Researcher: The target is an EFTu/EF1A translation elongation factor C-terminal domain-containing protein, possibly just one domain: MQQGGKKTIPINIKYYVITQPMKGKSGDISSWSLVLNVQRCELLEPDQRVGFGKAYFLVEDAPSFLLKKGFTMNIYEGSKLVGKAEVL

The starting binder is a nanobody, numbered sequentially along its chain: QVQLVESGGGLVQAGDSLRLSCAASGRTDSAFAMGWFRQALGKEREFVAVIAWDDGITYYTDSVKGRFTISRDNAKNTVYLQMNSLKPEDTAVYYCARIELAPGRRLNRARDYDYWGQGTQVTVSS

The predicted pose of the binder on its target:
Amino acid sequence: MQQGGKKTIPINIKYYVITQPMKGKSGDISSWSLVLNVQRCELLEPDQRVGFGKAYFLVEDAPSFLLKKGFTMNIYEGSKLVGKAEVL
Amino acid sequence: QVQLVESGGGLVQAGDSLRLSCAASGRTDSAFAMGWFRQALGKEREFVAVIAWDDGITYYTDSVKGRFTISRDNAKNTVYLQMNSLKPEDTAVYYCARIELAPGRRLNRARDYDYWGQGTQVTVSS
Repeated sequence: MQQGGKKTIPINIKYYVITQPMKGKSGDISSWSLVLNVQRCELLEPDQRVGFGKAYFLVEDAPSFLLKKGFTMNIYEGSKLVGKAEVL
Repeated sequence: QVQLVESGGGLVQAGDSLRLSCAASGRTDSAFAMGWFRQALGKEREFVAVIAWDDGITYYTDSVKGRFTISRDNAKNTVYLQMNSLKPEDTAVYYCARIELAPGRRLNRARDYDYWGQGTQVTVSS
């Protein structure tokens, strides 16, 4: 799973973010806690970085069934959009 | 410190269209979504539609999919509900509401919403 953006990406530590609203397994529509572990980072453009690593939702109801190759979602720190994640 | 004012309700015939507006004033520093709920006589307030403000992502209750469209105008701090192909069962008081986005806060649950408008009546006759 990858994340893009202009900020420095934390590497080899747990990085806690929340997702855009998505419907969970039970039908609840919510923002979900997502844990990122970015293992490497590359520069794609002069001011755009992409991280590669693993991700998982913190809670069971979260829509893990959506995490298929090609799925994308915006990720946030609090109210701030910090990037987009794509499942590889 | 957010105030919500709905408008656009009224009496219409089945098959007609109606557009509701909800103007918001005030602000918070949190990411948020705006939604519409409705309450028919003798029933509990039910979820109709919601739009996440920053992302524009929308969700609808099944009974209105394809007929209702929620949208927003960022410059006017206003959310809209376009209601097409209205049916008598759409008759209700429609409420605009706002929710702070956070884990555990459910956009399709009325009790999780932070701010509510006064409501506007929509009546659809046969």

Where does it sit?

Modeller: On target strands carrying I18, I29, N74 and Y76, and loops carrying P21 and S79. CDR1 meets S79, CDR2 lies around P21, and CDR3 runs alongside I29. All structures and binding outcomes here are computed, not measured.

Researcher: Substitutions are all in the binder. Can I order S30→G without losing binding?

Modeller: Yes, predicted binding holds about steady. Serine and glycine alike only graze target S79 from CDR1, so this side chain seems to contribute little. The starting design remains the running best.

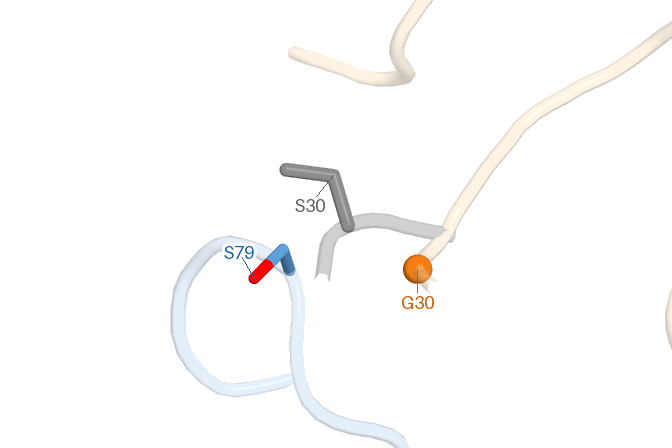
S30→G near target S79, with the old binder overlaid on the new pose, the old side chain gray, the new orange and target residues blue. Here and below, any dashes link polar atoms that lie close in one sampled model; the discussion ignores those that don't recur across predictions.

Researcher: What's the effect of Y59→F with P103→R?

Modeller: Neutral, as modelled. In CDR2, F59 loses tyrosine's hydrogen bond to the target's P21 backbone and its K23 contact, but still packs against P21, M22 and I29. In CDR3, arginine only skims target I18, where proline packed. The lost contacts look dispensable, though the substitutions could offset each other. Neither is kept.

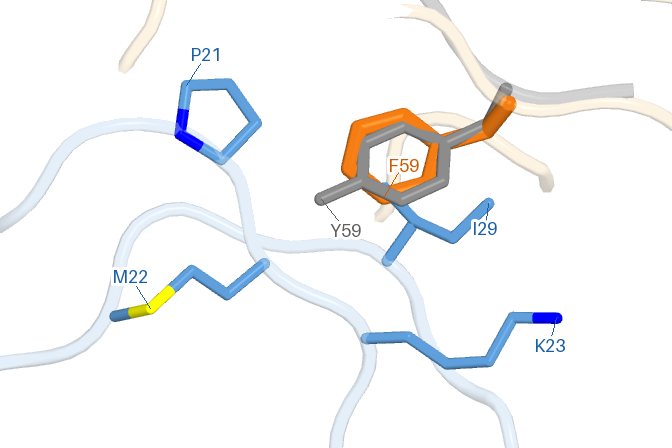
Y59→F with target P21, M22, K23 and I29.

Researcher: How does R105→V change affinity?

Modeller: Predicted affinity is essentially unchanged, and arginine stays. This CDR3 residue hydrogen-bonds to target S30 through its backbone, which valine does too.

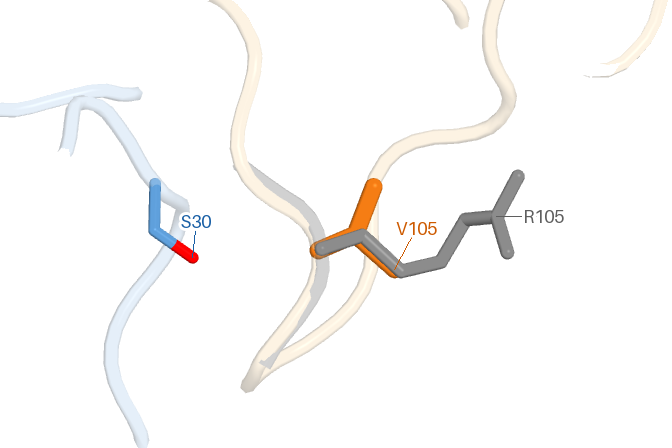
R105→V with target S30.

Researcher: Can I safely order D55→F with A102→G?

Modeller: Yes, binding is predicted to improve. In CDR2, D55 hydrogen-bonded to target N74 and Y76. Phenylalanine instead packs against N74 and L81, while binder D54 takes over bonding to Y76. CDR3 position 102 makes only glancing contact either way. Covering the nonpolar L81 plausibly helps, but neither substitution is isolated. This variant becomes the running best.

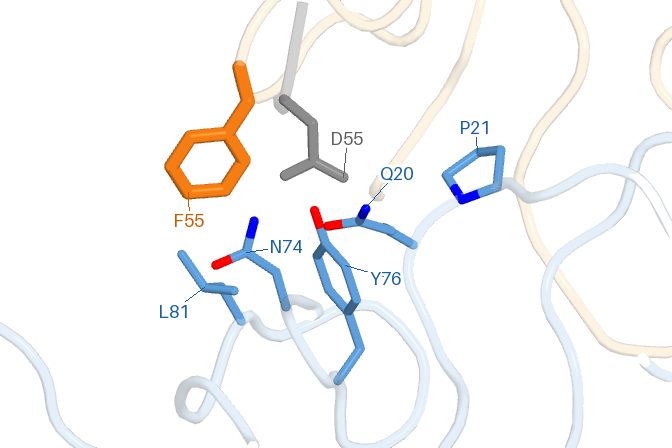
D55→F with target Q20, P21, N74, Y76 and L81.

Researcher: What's the effect of L101→A?

Modeller: Negative, in the prediction. Leucine in CDR3 rests on target P21, whereas alanine makes no lasting contact. It is probably too short to cover the proline ring, so leucine stays.

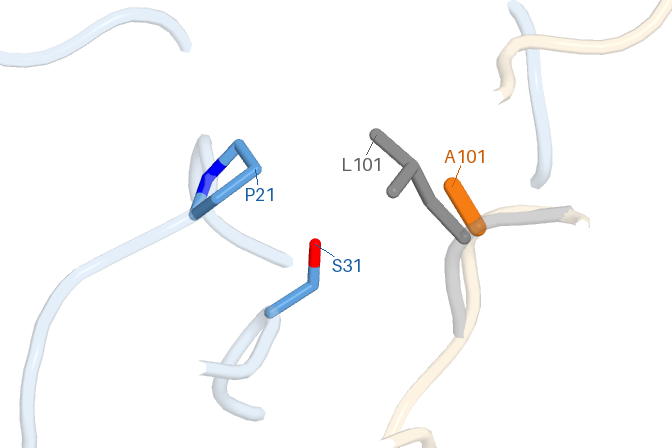
L101→A with target P21 and S31.

Researcher: How does L107→Y change affinity?

Modeller: It raises predicted affinity. Tyrosine keeps this CDR3 position's packing on target P21 and I29 and its backbone hydrogen bond with I29. It adds packing on target S30 and S31 and a hydrogen bond to S31. A ring with a polar tip seems suited to this partly nonpolar, partly polar patch. Y107 joins the running best.

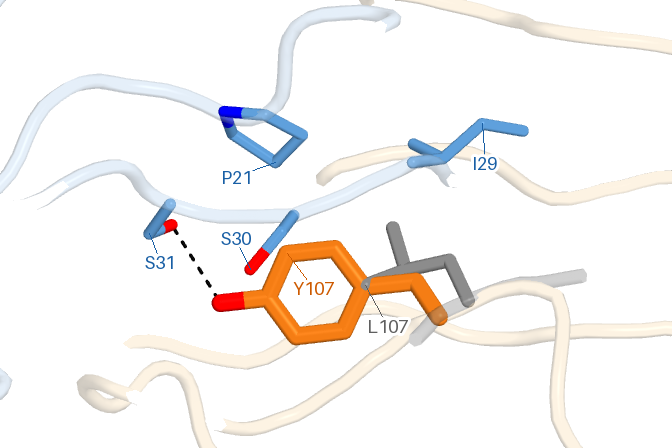
L107→Y with target P21, I29, S30 and S31.

Researcher: Can I order S30→Y with L101→Y and keep binding?

Modeller: Yes, modelled binding stays about level. Binder S30 now hydrogen-bonds to target S79, and tyrosine trades that for packing. Y101 retains leucine's contacts with target P21 and Y76 and also reaches S79. The extra packing brings no clear gain, so neither is kept.

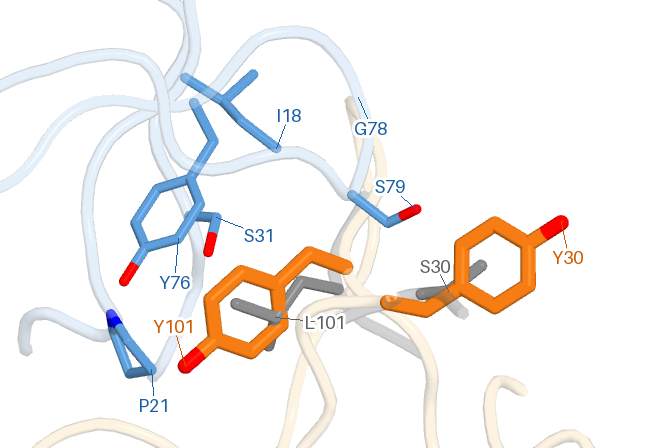
L101→Y and S30→Y with target I18, P21, S31, Y76, G78 and S79.

Researcher: What's the effect of F55→T with Y107→L?

Modeller: Negative, as computed. Threonine leaves target N74 and L81 for Q20, and leucine gives up the contacts with target S30 and S31. Undoing the favorable tyrosine probably explains at least part of the drop. The running best stands.

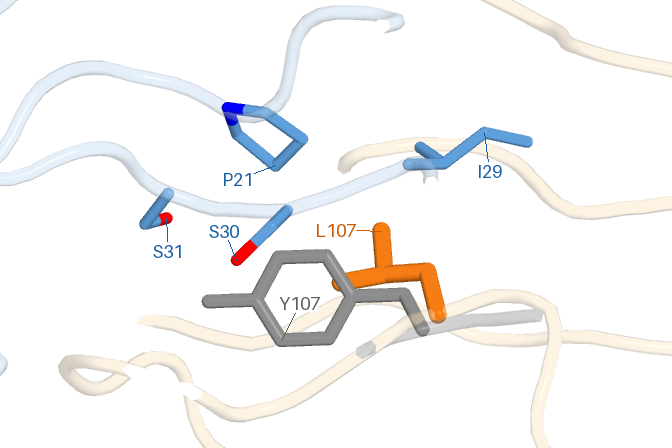
Y107→L with target P21, I29, S30 and S31.

Researcher: How does D54→F with Y59→K change affinity?

Modeller: Predicted affinity falls sharply, and with no reliable pose the new contacts are unknown. Phenylalanine cannot make D54's hydrogen bond to target Y76. Lysine replaces a ring lying across target P21, M22 and I29, and brings positive charge near K23. Either could be responsible, and both are dropped.

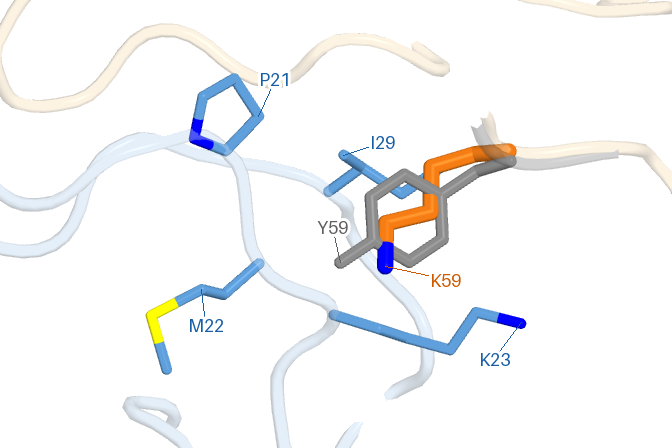
Y59→K with target P21, M22, K23 and I29, the variant overlaid on the earlier pose.

Researcher: Can I order I57→P, L101→E and P103→A together without losing binding?

Modeller: No, a large loss is predicted, and the pose becomes uncertain. The original residues packed on target Q20, on P21 and Y76, and on I18, respectively. Proline may distort CDR2, and glutamate may be costly to bury against those rings, but the causes can't be separated. None carries forward.

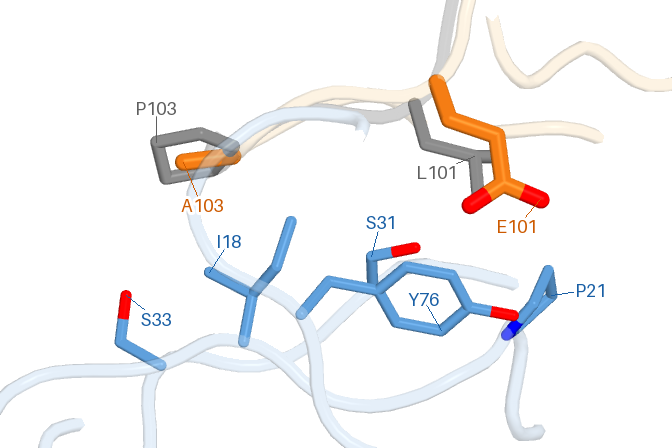
L101→E and P103→A with target I18, P21, S31, S33 and Y76.

Researcher: What's the effect of F55→Y with Y107→K?

Modeller: Strongly negative in the model, with no trustworthy pose. Lysine puts a flexible, charged chain where a ring covered target P21 and I29, and tyrosine adds a hydroxyl near target L81. I suspect the more drastic lysine, but that is inference. Both are discarded.

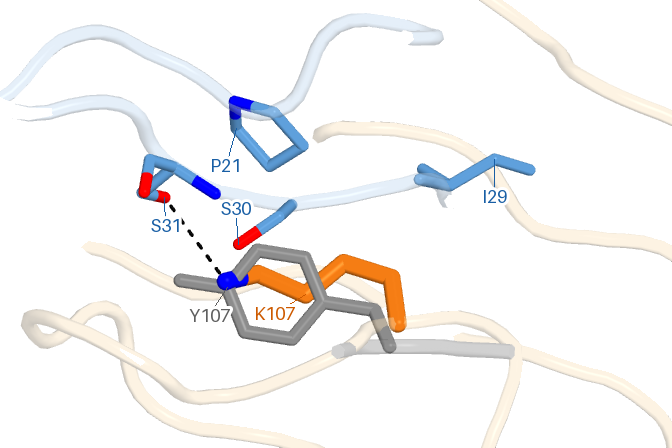
Y107→K with target P21, I29, S30 and S31.

Researcher: How do S30→G, L101→F and P103→T together change affinity?

Modeller: They raise predicted affinity. F101 packs on target P21 and Y76, as leucine did, and adds S79. Glycine loses the hydrogen bond to S79, and threonine loosens the contact with target I18. The ring is a plausible contributor, although Y101 made the same contacts without a gain in its variant, so the credit belongs to the combination. All three enter the running best.

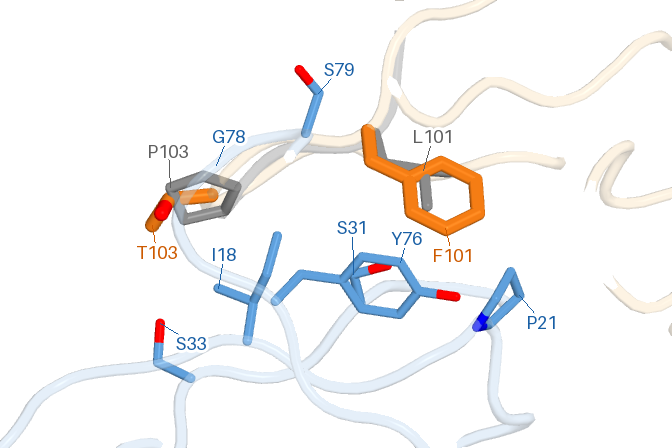
L101→F and P103→T with target I18, P21, S31, S33, Y76, G78 and S79.

Researcher: Can I safely order F101→V?

Modeller: No, predicted binding drops. Valine keeps target Y76 but loses P21 and S79. As with alanine, a short side chain apparently cannot span this surface. Phenylalanine stays.

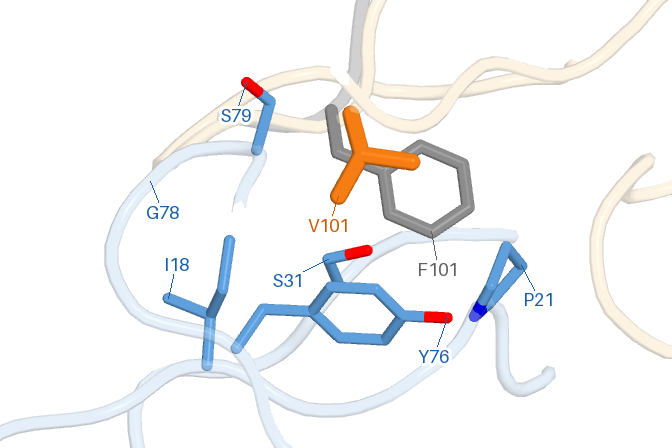
F101→V with target I18, P21, S31, Y76, G78 and S79.

Researcher: What's the effect of F55→I, Y59→G and R105→P together?

Modeller: Strongly negative, as predicted, and no dependable pose emerges. Isoleucine changes the shape facing target L81, glycine removes the ring covering target P21 and I29, and proline constrains the backbone that bonded to target S30. Any could matter, and none is kept.

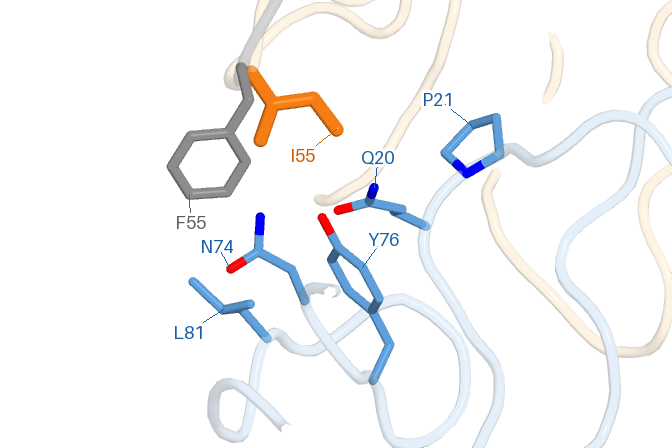
F55→I with target Q20, P21, N74, Y76 and L81, the variant overlaid on the earlier pose.

Researcher: How do G30→N, F55→H and N108→P together change affinity?

Modeller: They greatly lower predicted affinity, leaving the pose unresolved. In CDR3, N108 hydrogen-bonded to target D28 and the I29 backbone, and proline has no donor to offer. Histidine is also more polar beside target L81, while G30 had little contact to lose. The cause isn't isolated, and the running best stands.

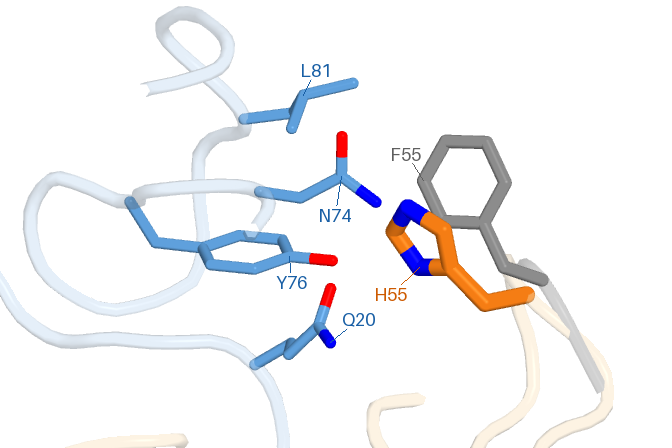
F55→H with target Q20, N74, Y76 and L81, the variant overlaid on the earlier pose.

Researcher: Can I order G30→S with D54→G without losing binding?

Modeller: No, binding is expected to weaken. Position 30 still only brushes target S79, but G54 loses the hydrogen bond to target Y76, and binder F55 slips off L81. New contacts from binder R106 evidently don't compensate. Since serine and glycine were interchangeable earlier, losing D54 is the likelier cause. Neither is kept.

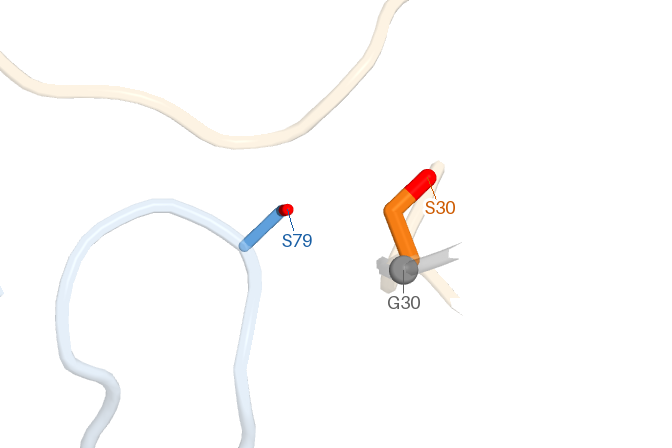
G30→S with target S79.

Researcher: Which design is best overall?

Modeller: The one carrying S30→G, D55→F, L101→F, A102→G, P103→T and L107→Y. It has a confidently modelled interface and is predicted to bind far better than the start: QVQLVESGGGLVQAGDSLRLSCAASGRTDGAFAMGWFRQALGKEREFVAVIAWDFGITYYTDSVKGRFTISRDNAKNTVYLQMNSLKPEDTAVYYCARIEFGTGRRYNRARDYDYWGQGTQVTVSS

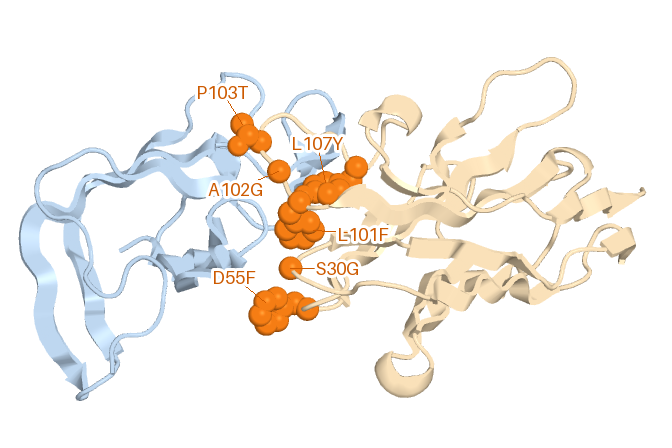
The final complex, target pale blue and binder pale orange, with changed side chains as orange spheres.

Researcher: What does this target want from a binder?

Modeller: The predictions favor rings around target P21. The clearest evidence supports tyrosine at binder 107, covering I29 and bonding to target S31, and a large hydrophobic residue at 101, spanning P21 and Y76. Combined variants also favor an aromatic at 59, phenylalanine at 55 against target L81, and retaining the hydrogen bonds of binder D54 and N108. Binder positions 30, 103 and 105 tolerate some change. Avoid short side chains at 101. Charges at 59, 101 or 107 and prolines at 57, 105 or 108 also look risky, though each appears only alongside other substitutions.